Variants of a minibinder against a Leotiomycetes peptidase S26 domain-containing protein

Target sequence: MSSRFARLPGRVFNRYYGHPTHLLAATLKTFFLAHVIWEYGYEISPTAGASMMPTFEVIGDYVISSKHYRRGRDIKVGDMVTFRSVTEPGERVIKRVIGLEGDYVLRDTPGSGSDKMIQVPQGHCWVTGDNLDASLDSRIWGPMPMGLIKGKLIAKVLPWSERKWLDNGLQRPELD

Starting binder, 70 residues: EILPFPVGDYLVRLHIINDNLAFVVIRPLNKADILADDPAIRARNQRDVDAIARRVVREFFAAREAARRQ

Computed backbone of the complex, before any changes:
């Protein structure tokens, strides 16, 4: 600790230390970059359950989700979203968005004998699993508030031989 | 697969998965009718949309059955 000044501070001491605005600017740029990465954060997670078959197997698939779409930001019909389960606290659920606010959607499975439509309320969306027979979704518990959306699934990465971008399965991505 | 087409004042989207009809989604073409405040307009839209959905579902399964017989 003595009288010796560290050599590294010598460079900072001679030029950089006399310019606190440069240090502050570098710090702000670092926080700005970190903020951008955090806002568009990606998450890899396993999937489980039969509700999204055949899109996902019951077990063994891993997906990447994007938090950019949280609370329903930029969600379109056909996107797969993750949200917090309304019945099991702490559980995350994956379903496909079938309708957005103002859309009329079939309440029941097509061909089941009831073809009654329901209009999705403002601030809500209609979600279902791809495996209609094994999914507990909006057909059971009604429209989902978009505020519950945690993110959108964008890719399946494991098994690696089956890796792919997760397209909007209800509509091919346009060239726009 | 999505097959969008207009029917009257509405846009119909058929969502077909594995050659089976999975979902029918209908939206008014007139943006003023989407989430309209007037209960009479909403009731009319509801009746129209229910009738369209019933017809579209019936025609889809009839066409599929006819194709299987060939």

The site on this peptidase S26 protein combined β-strands with the loops around them. The binder's third strand paired with a target strand, its Val24 and Ile26 making backbone hydrogen bonds to target Leu106 and Tyr104. The binder's helix lay across target Tyr104, Pro110 and Asp115 to Met117, while a binder loop rested near target Gly102. All structures and effects on binding described here were computed by a predictive model, and none was measured.

1. Ile2Met, in the binder's first strand, came out level with the starting design in the prediction. Isoleucine had made no lasting contact, and methionine only grazed target Leu170 and Gln171. Such a light touch apparently added little, and the starting design remained the current lead.

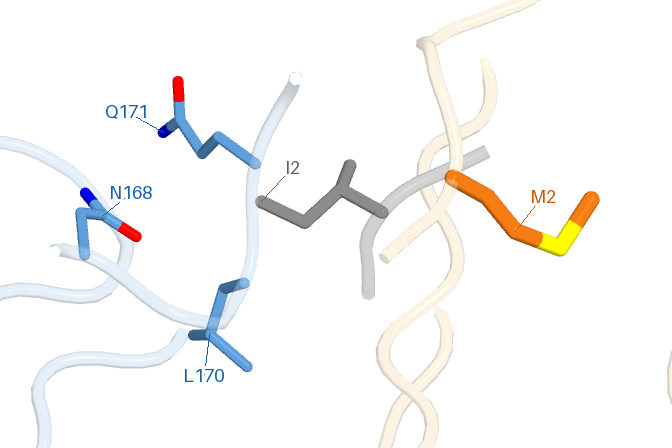
Ile2Met near target Asn168, Leu170 and Gln171, with the old side chain in gray, the new one in orange and target residues in blue. Here and below, any dashes link polar atoms that lie close in one sampled model; some don't hold up in repeat predictions, and the text doesn't count them.

2. Ile34Leu, in the binder's loop, left the prediction about where it was. These similar hydrophobic side chains both rested against target Gly102, and the mutation was not kept.

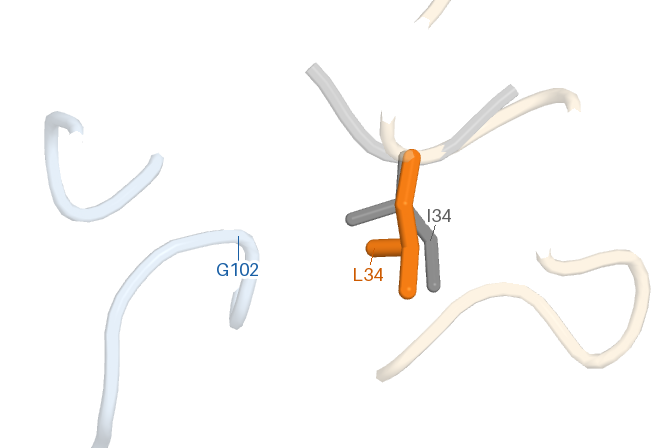
Ile34Leu beside target Gly102.

3. Val57His, on the helix, tied with the current lead. Valine had lain against target Asp115, whereas histidine leaned on Pro110. That proline also gained contact with binder Phe23 and lost it with Phe61. The exchanges may have balanced out, and valine stayed.

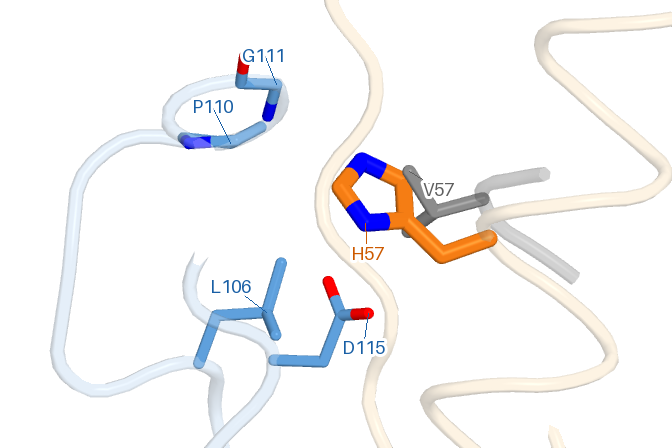
Val57His with target Leu106, Pro110, Gly111 and Asp115.

4. Ala22Asn, in the third strand, came out ahead in the prediction. Alanine had only brushed target Pro110 and Leu132. Asparagine settled against Leu132 and hydrogen-bonded to the backbone of target Asp130, while new contacts elsewhere included binder Ile17 with target Pro54. Loops often leave backbone groups free, and an amide side chain can bond to them as a methyl group cannot, which plausibly explained the gain. This design became the current lead.

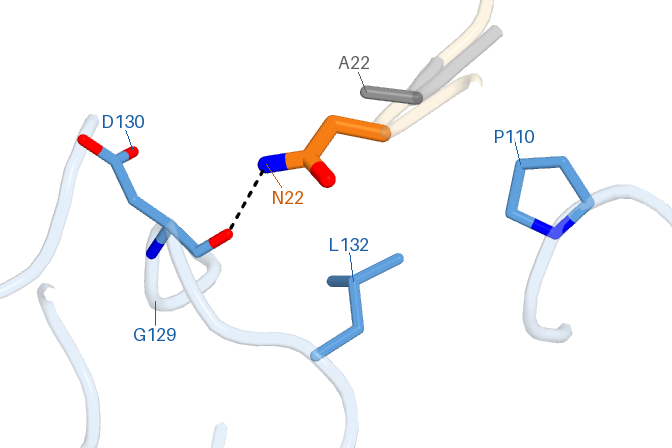
Ala22Asn with target Pro110, Gly129, Asp130 and Leu132.

5. With Glu1Gly, at the binder's N-terminus, the design moved ahead of the current lead. Glutamate had made glancing contact with target Gly169 and Gln171, and glycine merely skimmed Gly169. Binder Phe23 picked up target Arg96, while binder Ile2 lost Gly169. These contacts did not clearly explain the result, though a long, charged side chain may have been awkward beside this target loop. Gly1 was carried forward with Asn22.

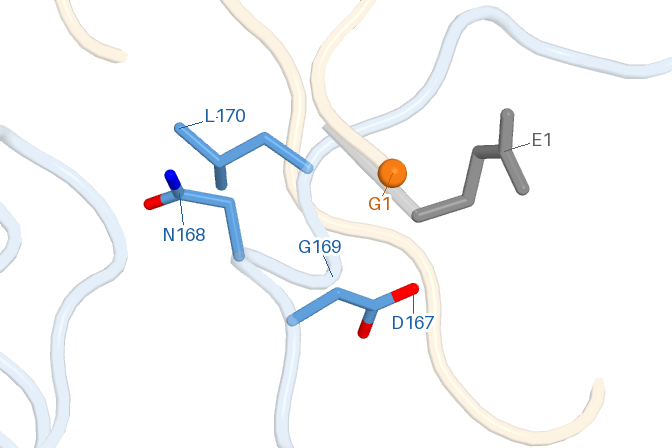
Glu1Gly near target Asp167, Asn168, Gly169 and Leu170, with the old binder laid onto the new pose.

6. Val25Ser, in the third strand, finished ahead in the prediction. Valine had sat against target Asp103 and Val105, whereas serine hydrogen-bonded to the backbone of target Ile98. Binder Ile2 also formed backbone hydrogen bonds with target Gly169 and Gln171, although binder His15 and Phe23 lost touch with target Leu170 and Arg96, respectively. A small hydroxyl side chain probably suited a spot within reach of target backbone, and the new pairing at the N-terminus may have contributed. Ser25 joined the current lead.

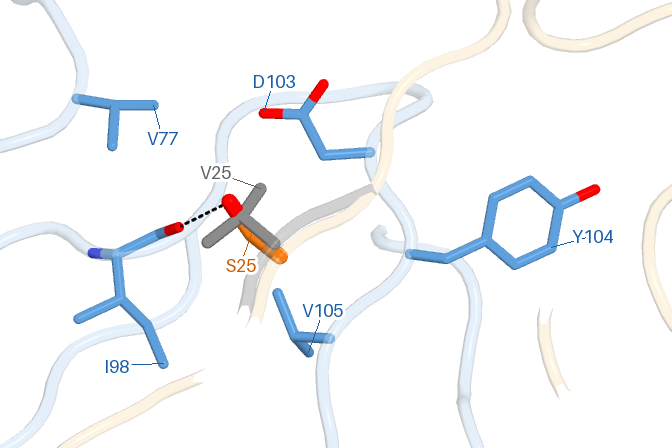
Val25Ser among target Val77, Ile98, Asp103, Tyr104 and Val105.

7. Asn22His made no appreciable difference to the prediction. In the current lead, asparagine now bonded to the backbone of target Gly129 and lay against Asp130 and Leu132. Histidine preserved those contacts and added hydrogen bonds to target Thr128 and the Asp130 backbone. Either polar residue seemed able to serve this loop, and since the extra bonds brought no advantage, asparagine was retained.

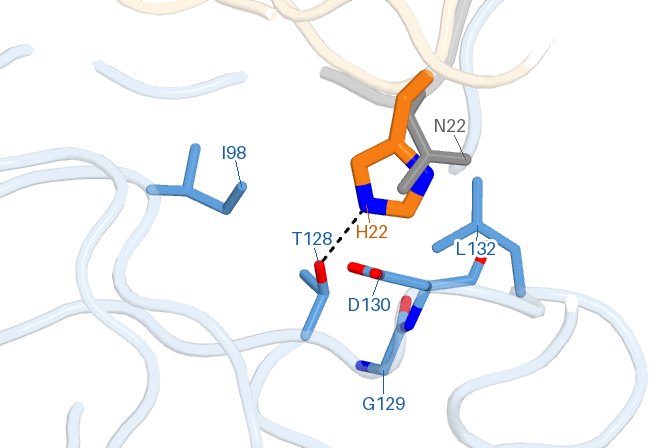
Asn22His with target Ile98, Thr128, Gly129, Asp130 and Leu132.

8. Val49Thr, on the helix, came out even with the current lead and was not adopted. Threonine has nearly the shape of valine and covered the same target residues, Tyr104 and Met117. The bond from binder Asn22 to target Gly129 disappeared without evident cost.

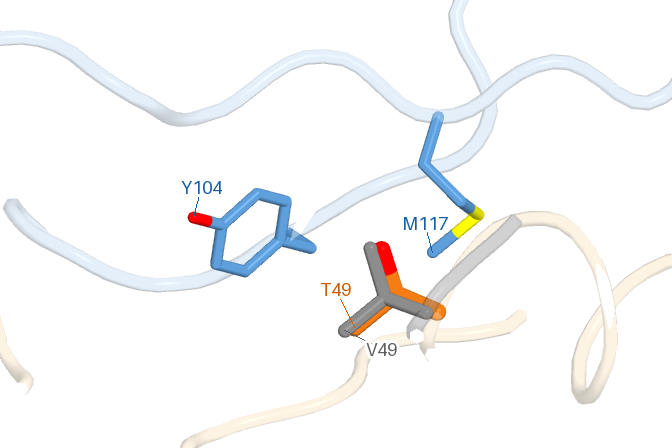
Val49Thr beside target Tyr104 and Met117.

9. For Arg54Gly, further along the helix, the prediction was essentially unchanged. Arginine had rested on target Asp115, which glycine scarcely reached. That contact therefore seemed to contribute little, though arginine stayed in the current lead.

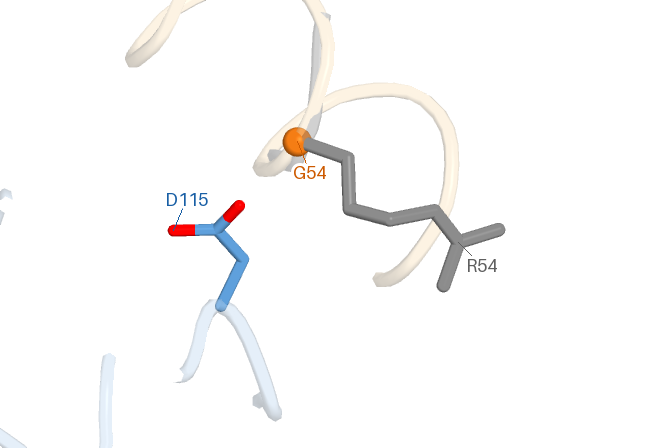
Arg54Gly beside target Asp115.

10. Arg13Pro, in the second strand, fell behind in the prediction and was dropped. Arginine had lain against target Val77 and formed salt bridges with Asp103 and Glu174; proline touched Leu170 instead. Binder Ile2 lost its backbone bonds to the target, and binder Leu14 paired with target Gln171. Losing a positive charge between acidic residues was a likely cause, but proline also lacks a backbone NH and may have distorted the sheet.

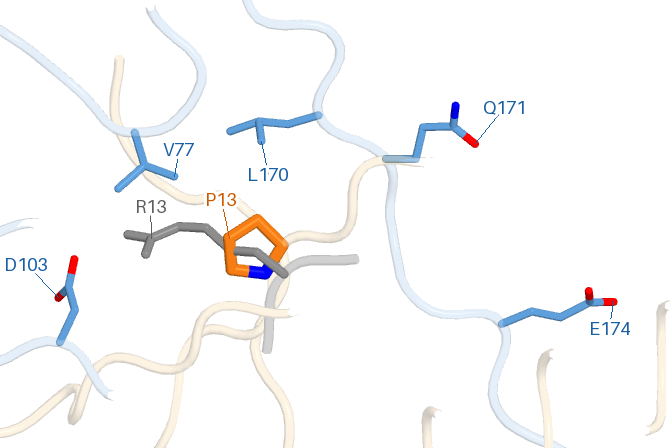
Arg13Pro with target Val77, Asp103, Leu170, Gln171 and Glu174.

11. Gly1Arg came out far behind the current lead. Arginine pressed against target Gln171, which glycine had only grazed. Farther away, binder Asn22 lost its hold on target Gly129 and Asp130, and binder Val57 left target Asp115, so accommodating arginine may have shifted the binder. Glycine, which was kept, had now outranked both an acidic and a basic residue, suggesting a problem with bulk or with charge of either sign.

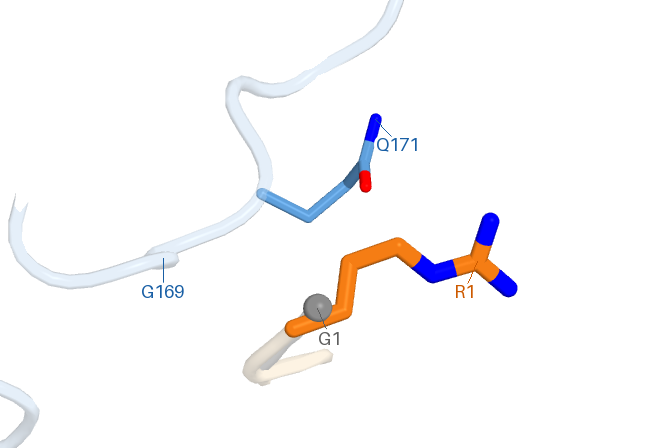
Gly1Arg near target Gly169 and Gln171.

12. Leu3Trp, in the first strand, landed neither ahead nor behind. Tryptophan lay against target Gln171, where leucine had made only faint contact with Gln171 and Arg172. A larger ring on this polar surface apparently offered little, and leucine remained.

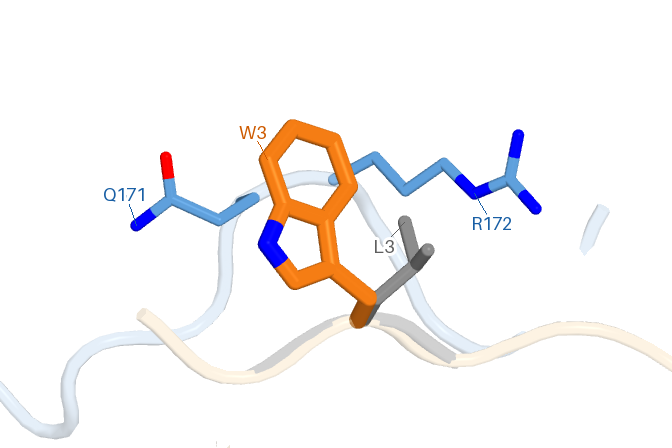
Leu3Trp near target Gln171 and Arg172.

13. Pro28Gln, at the end of the third strand, was on a par with the current lead. Proline's contact with target Tyr104 vanished, and glutamine found no stable partner. Binder Ile34 and Leu35 also lost contact with target Gly102 and Glu101, respectively. This edge of the interface seemed forgiving, but the mutation was not carried forward.

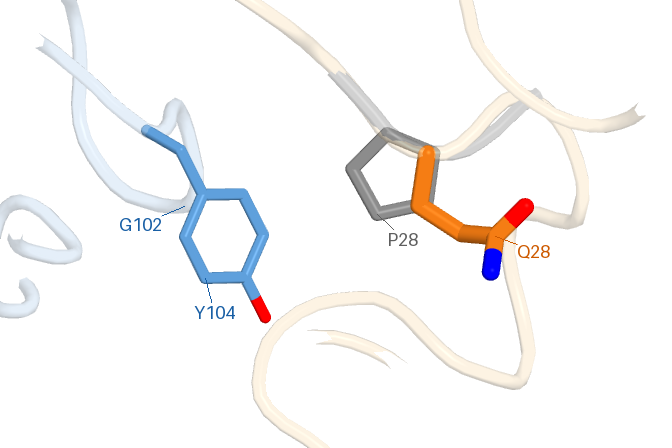
Pro28Gln with target Gly102 and Tyr104.

14. Val57Trp put the design behind in the prediction and was discarded. Tryptophan traded valine's contact with target Asp115 for Leu106 and Pro110, while binder Leu21 lost Pro110 and binder Asn22 lost its bond to target Gly129. Histidine had also left Asp115 for Pro110 without penalty, so the likelier problem was the larger ring crowding the neighbouring third strand.

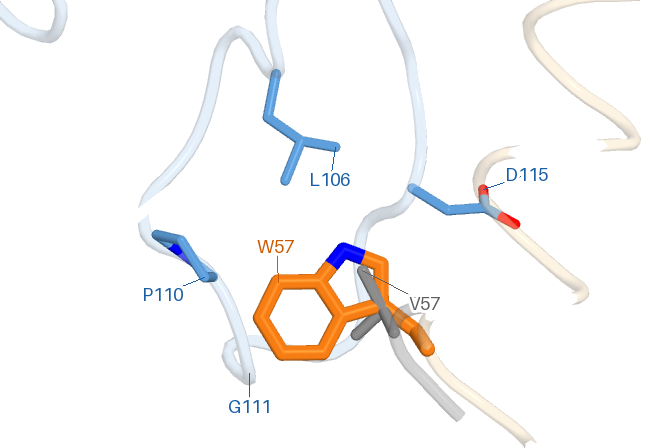
Val57Trp with target Leu106, Pro110, Gly111 and Asp115.

15. Val49Ser roughly matched the current lead, so valine stayed. Serine still reached target Tyr104 and Met117, as valine and threonine had. Binder Asn22 again lost its bond to target Gly129 at no clear cost, suggesting that this loss alone could not explain why other designs fell behind.

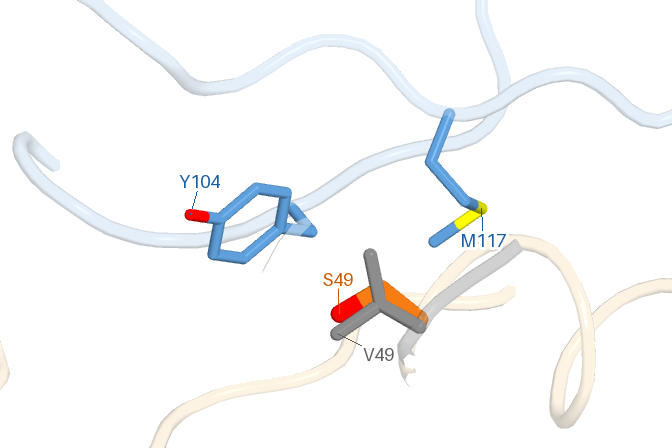
Val49Ser beside target Tyr104 and Met117.

16. Ile26Ser, in the third strand, ended up behind the current lead. Serine maintained the backbone pairing with target Tyr104 but lost isoleucine's contact with Met117, and binder Asn22 came away from target Gly129 and Asp130. The position probably needed a hydrophobic side chain against the methionine in addition to strand pairing. Isoleucine was retained.

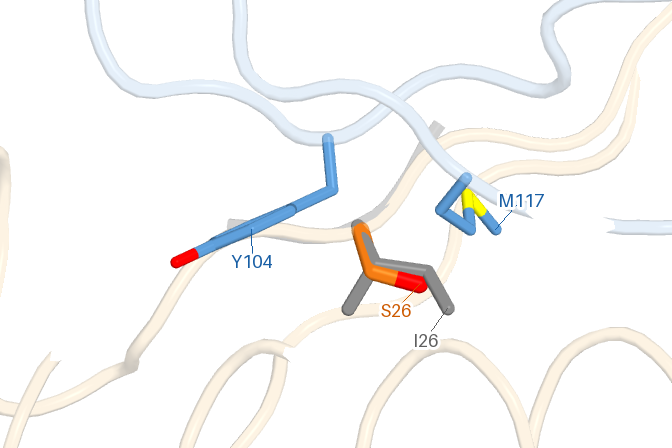
Ile26Ser beside target Tyr104 and Met117.

The best design overall was Glu1Gly + Ala22Asn + Val25Ser, which came out far ahead of the start in the prediction and had a confidently modelled interface.

Final sequence: GILPFPVGDYLVRLHIINDNLNFVSIRPLNKADILADDPAIRARNQRDVDAIARRVVREFFAAREAARRQ

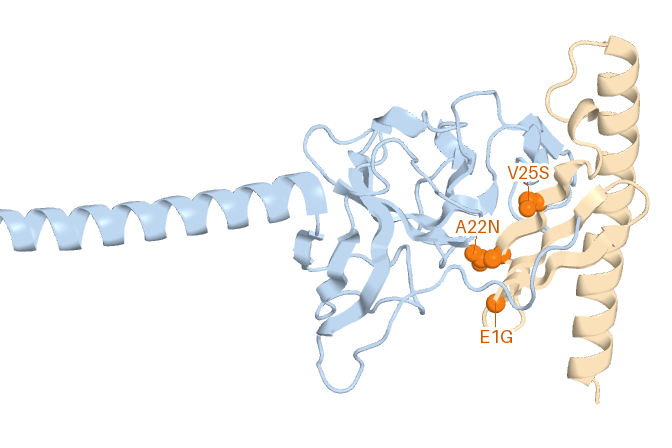
The whole final complex, with the target in pale blue, the binder in pale orange and the side chains that differ from the start as orange spheres.

Against this target, the predictions favored a binder anchored by backbone pairing, from its positions 24 and 26 to target Leu106 and Tyr104, and from its position 2 to target Gly169 and Gln171. Around that framework they preferred a hydrophobic residue at 26 against target Met117, a small hydroxyl at 25 for the backbone of target Ile98, and asparagine or histidine at 22 for the target loop around Asp130. They also favored arginine at 13, between target Asp103 and Glu174, and glycine at 1.

Binder positions 2, 3, 28, 34, 49 and 54 tolerated the substitutions tried without predicted benefit. The choices to avoid, according to the predictions, were a long charged residue at 1, proline at 13, a small polar residue at 26 and a ring as large as tryptophan at 57.